The target is a bacterial ribitol-5-phosphate cytidylyltransferase.

Target sequence: MVTALVLSGGSGTRMGMDIPKQYIKVNGRTVISYCLERFFAHIMVDAVQIVADEVWREMILETVKHLCQTVDKGALDGNMSESDTAYRESVGKFRGFSAPGRTRQHSILNGLNDIRKYAGDSDYVLVHDAARPFVSFSLIAECIEAVKGHDGVLPALPMKDTVYISGDDMRVSSLLDRSRIFAGQAPELFVLGKYYEANRALLPDSIFKINGSTEPAVMAGMDIAMIPGDERNFKITTAADLERFREIVQKGRCMI

Starting minibinder: GVEKVIGQVKGTIYKILSMFIALLMALGRVEDIVKNKEEYSKEEYLEDTNFEIDEMELIVEEIEENIEKLKRLIEELREEVKKAAENS

Every structure and binding effect here is computed, not measured.

## Positions 19 and 22

We begin in the binder's first helix, with M to R at position 19 and A to L at position 22. Both original residues rest against the target's F137. The predicted outcome for target engagement is a loss, so we keep the starting design. No reliable bound structure emerges. A charge beside that aromatic ring may be costly, but this variant cannot separate the two mutations.

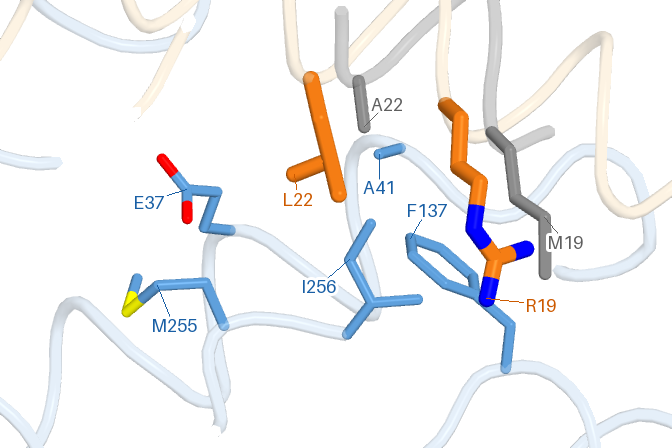
A to L at position 22 and M to R at 19 near target F137 and I256, with old side chains gray, new ones orange and target residues blue. Here and below, any dashes link polar atoms that lie close in one sampled model; the description keeps to bonds found in a majority of the models.

## Positions 18, 51, 52 and 54

Now take S to R at position 18, F to N at 51, E to Q at 52 and D to L at 54. S18 touches target H42 and F137 and hydrogen-bonds to the I43 backbone. In the second helix, F51 meets target N27, R29, Y34 and V249, E52 pairs with target R29, and D54 has no stable partner.

Together, these mutations make the modelled binder far less sticky, and we drop them. The complex cannot be placed with confidence; plausibly, too many anchors disappear at once.

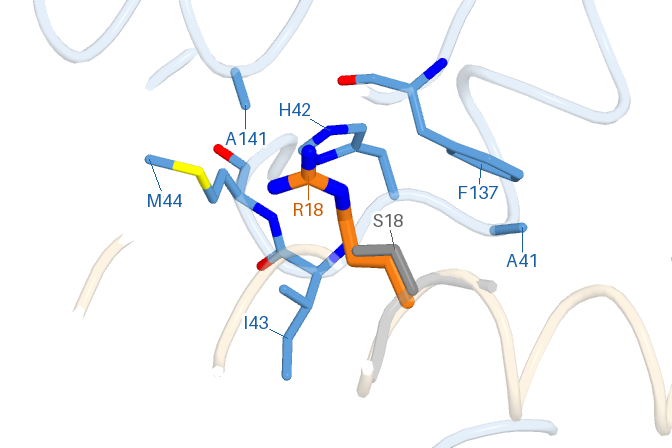
S to R at position 18, overlaid on the earlier pose beside target H42, I43 and F137.

## Position 48

Next comes D to K at position 48, where the aspartate grazes the target's N27. This variant is expected to bind about as strongly, so D48 stays. The lysine only brushes target G28, and although binder E55 picks up target C254, neither charge at 48 seems to find a useful partner.

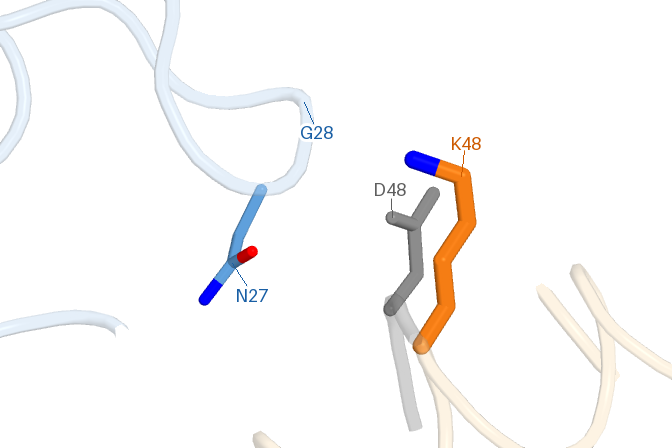
D to K at position 48, beside target N27 and G28.

## Position 22

What about A to L at position 22 alone? The alanine touches only target F137. The computed result is an improvement, giving us a new best design so far. Leucine also reaches target E37, A41 and I256, and that broader packing probably helps in this setting. It also points to R19 as the trouble in our first variant.

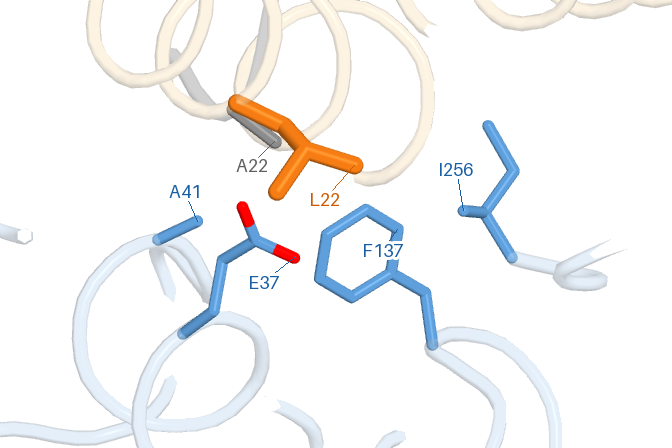
A to L at position 22, among target E37, A41, F137 and I256.

## Positions 10 and 32

With L22 in place, we try K to R at position 10 and D to N at position 32. K10 has no lasting contact, while D32 lies against target H66 and Q69. The pair makes the binder stickier in the prediction, and both carry forward. R10 forms a salt bridge with target E145, despite the target's positive K148 nearby, and N32 just skims Q69. The bridge is a plausible cause, though the mutations arrive together.

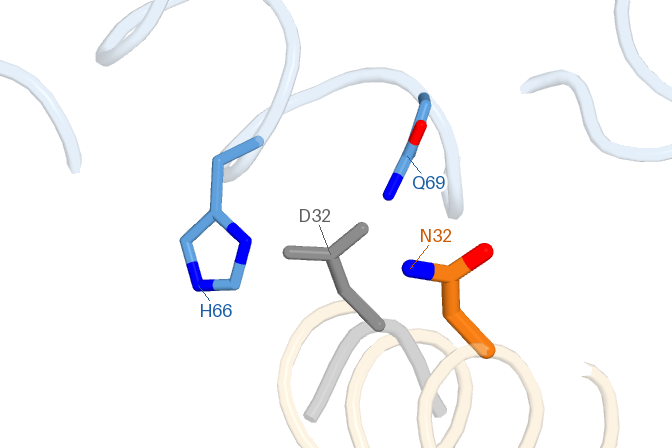
D to N at position 32, near target H66 and Q69.

## Position 58

Consider L to V at position 58, where leucine sits against target G252. We get about the same predicted binding strength, and keep leucine. Valine leans on target R253 instead, apparently trading one loop contact for another.

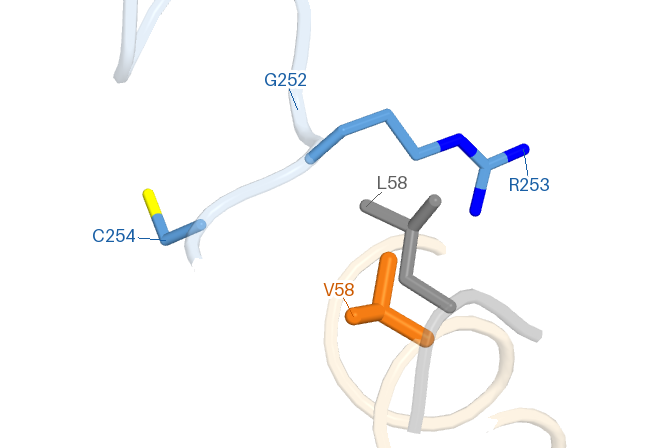
L to V at position 58, beside target G252, R253 and C254.

## Position 15

Back in the first helix, K to T at position 15 replaces a lysine that hydrogen-bonds to target S138. The modelled effect on engagement is a gain, so T15 joins the best design so far. Threonine nestles against target F137 and S138, while binder R10 and L17 gain packing on target E145 and I43, respectively. A compact side chain may let this helix settle more snugly.

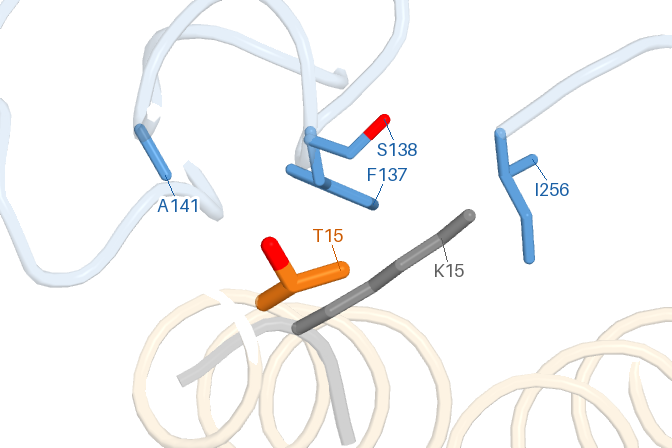
K to T at position 15, near target F137 and S138.

## Position 32

Here we restore the aspartate, with N to D at position 32. The asparagine at this point scarcely reaches target T70. The mutation leaves the modelled binder no more or less sticky, and N32 remains. Aspartate makes a salt bridge to target K73, without evident benefit. That indifference suggests R10 drove the earlier paired gain.

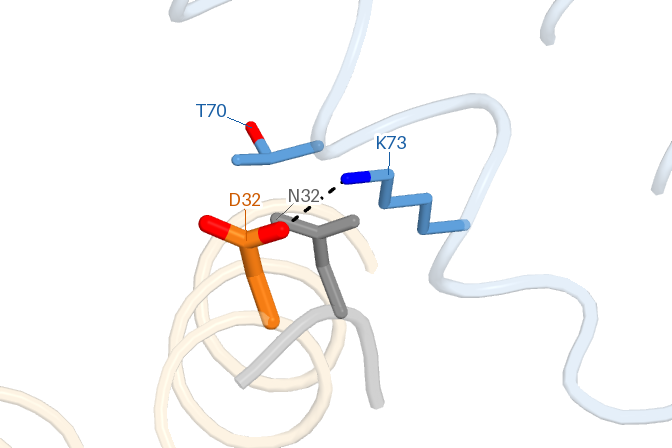
N to D at position 32, beside target T70 and K73.

## Positions 22, 48, 55 and 58

This variant combines L to A at position 22, D to Y at 48, E to Q at 55 and L to V at 58. L22 contacts target E37, A41, F137 and I256, and L58 contacts target G252. D48 and E55 hold nothing consistently.

The combination is predicted to bind more strongly, and we adopt all four. A22 retains only F137, and V58 makes glancing contacts. But Y48 covers target N27 and G28, Q55 hydrogen-bonds to the target's C254 backbone, and binder F51 regains target Y34 and V249. Since leucine at 22 helped earlier and V58 alone was neutral, Y48 and Q55 are the likely contributors, though neither is tested alone.

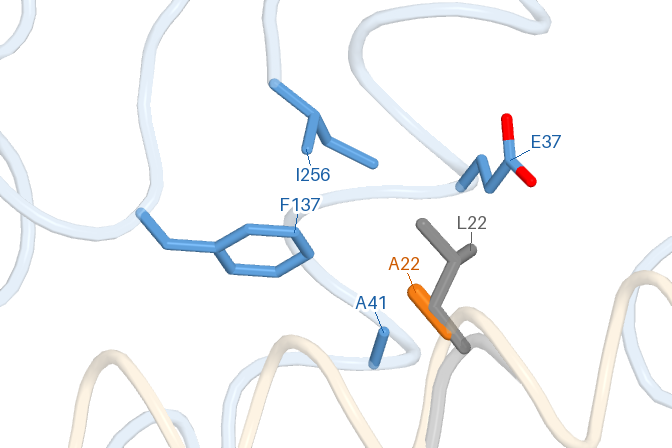
L to A at position 22, among target E37, A41, F137 and I256.

## Position 7

Now look at G to P at position 7, where glycine lightly touches target E145. The computed outcome is essentially no change, so glycine stays. Proline packs against E145, but its usual strain on a helix may offset that contact.

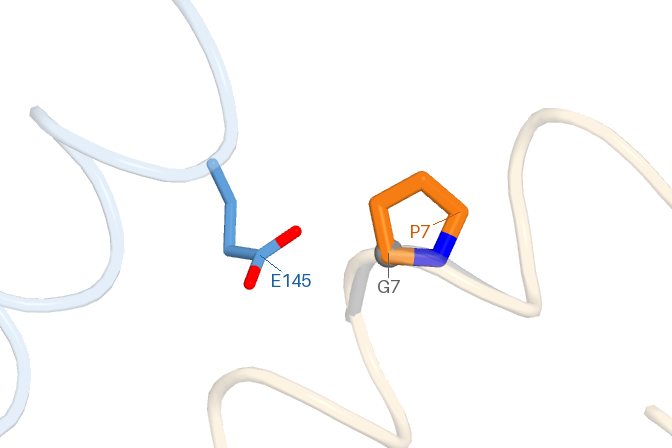
G to P at position 7, beside target E145.

## Positions 7, 18, 22 and 32

Next we have G to S at position 7, S to F at 18, A to Y at 22 and N to Y at 32. G7 brushes target E145, S18 sits among target H42, I43 and F137, A22 meets target F137, and N32 meets target Q69.

This set renders the binder far less sticky in the prediction, and we leave it behind. With no trustworthy bound structure, we can only infer that bulky rings crowd the central patch. Notice that both variants replacing S18 fare very poorly, though neither isolates it.

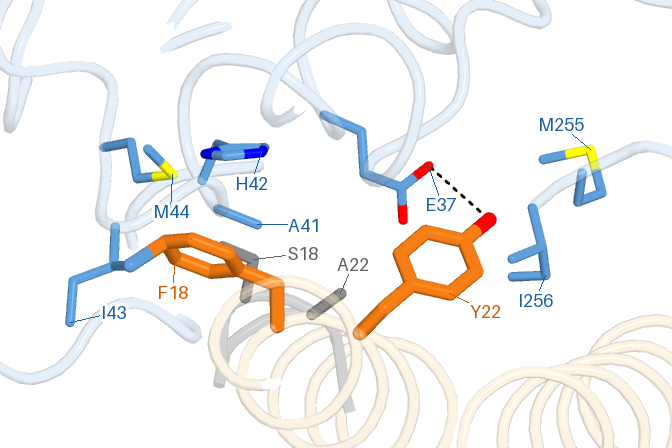
S to F at position 18 and A to Y at 22, near target A41, H42, I43 and I256.

## Position 17

With L to A at position 17, we shorten a side chain resting on target I43. The variant is expected to bind about equally well, and we retain leucine. Alanine still reaches I43, so the extra carbons seem dispensable.

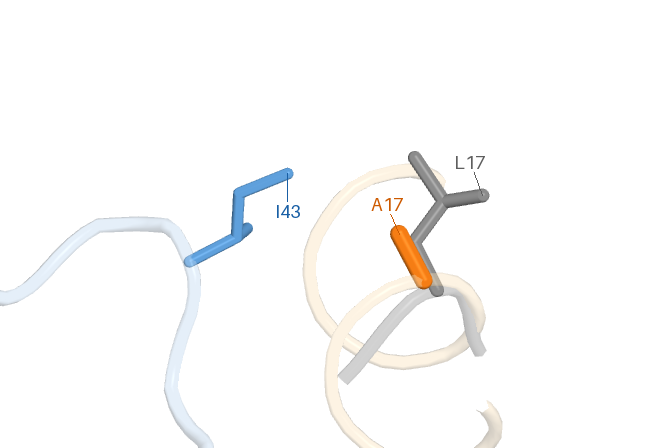
L to A at position 17, beside target I43.

## Position 14

One helical turn away is Y to I at position 14. The tyrosine lies across target I43 and M44. Predicted engagement is about unchanged, so Y14 stays. Isoleucine keeps both contacts, and binder E62 adds a hydrogen bond to the target's I256 backbone. Hydrophobic packing probably matters more here than the ring itself.

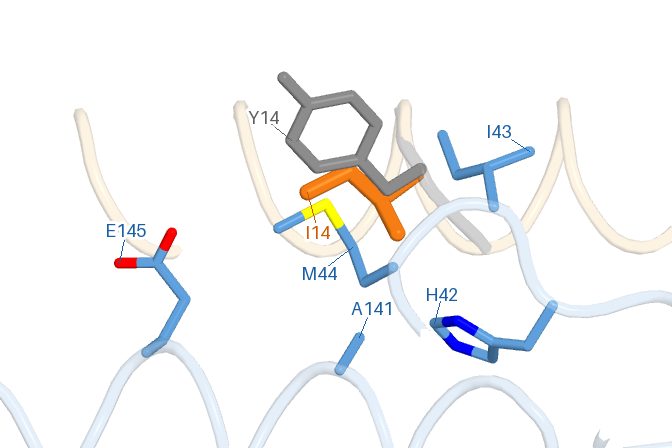
Y to I at position 14, near target I43 and M44.

## Positions 22 and 55

Now pair A to M at position 22 with Q to W at position 55. A22 touches target F137, and Q55 bonds to the target's C254 backbone. These mutations make the modelled binder less sticky, and we keep neither.

Methionine reaches the same residues that leucine did. Tryptophan hydrogen-bonds to target E37 and still touches C254, but the backbone bond is gone. Meanwhile, binder Y48 loses target G28, and binder F51 loses target Y34 and V249. The combined bulk may be nudging the second helix away.

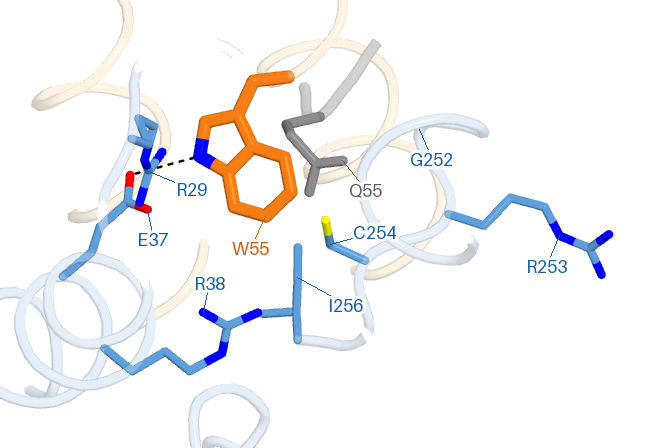
Q to W at position 55, near target E37 and C254.

## Position 58 again

Take V to Y at position 58, where valine only skims target G252, C254 and M255. This variant is predicted to bind about as strongly, so valine remains. Tyrosine rests on target R253 and C254, yet leucine, valine and tyrosine behave similarly, suggesting a tolerant site.

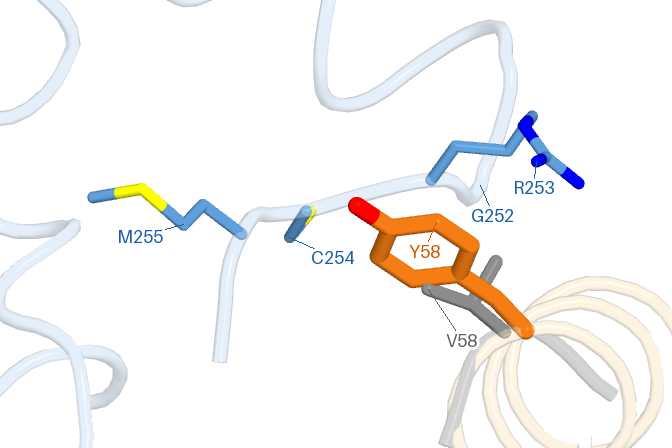
V to Y at position 58, beside target R253 and C254.

## What the predictions favor

The best design overall differs from the start by R10, T15, N32, Y48, Q55 and V58. It is predicted to bind far better, with a confidently modelled interface.

Its sequence: GVEKVIGQVRGTIYTILSMFIALLMALGRVENIVKNKEEYSKEEYLEYTNFEIDQMEVIVEEIEENIEKLKRLIEELREEVKKAAENS

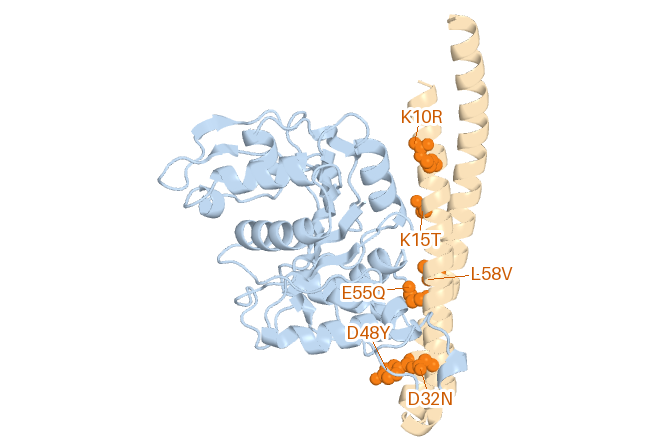
The whole final complex, with the target pale blue, the binder pale orange and side chains that differ from the start as orange spheres.

So what does this target want? On the first helix, the predictions favor compact polar residues at 15 and 18, with hydrophobic ones at 14, 19, 21 and 25, covering target A41, I43, M44, L67 and F137. Position 22 accommodates alanine or leucine. Around this patch, binder R10 and R29 pair with target E145 and E37, respectively.

On the second helix, they favor aromatics at 48 and 51, glutamate at 52 facing target R29, and glutamine at 55 bonding to the target's C254 backbone. Binder positions 7, 17, 32 and 58 tolerate the single mutations tried.

The predictions argue against a positive charge at 19, large residues at 18, and added bulk at 22 and 55 together, though each warning comes from combined mutations.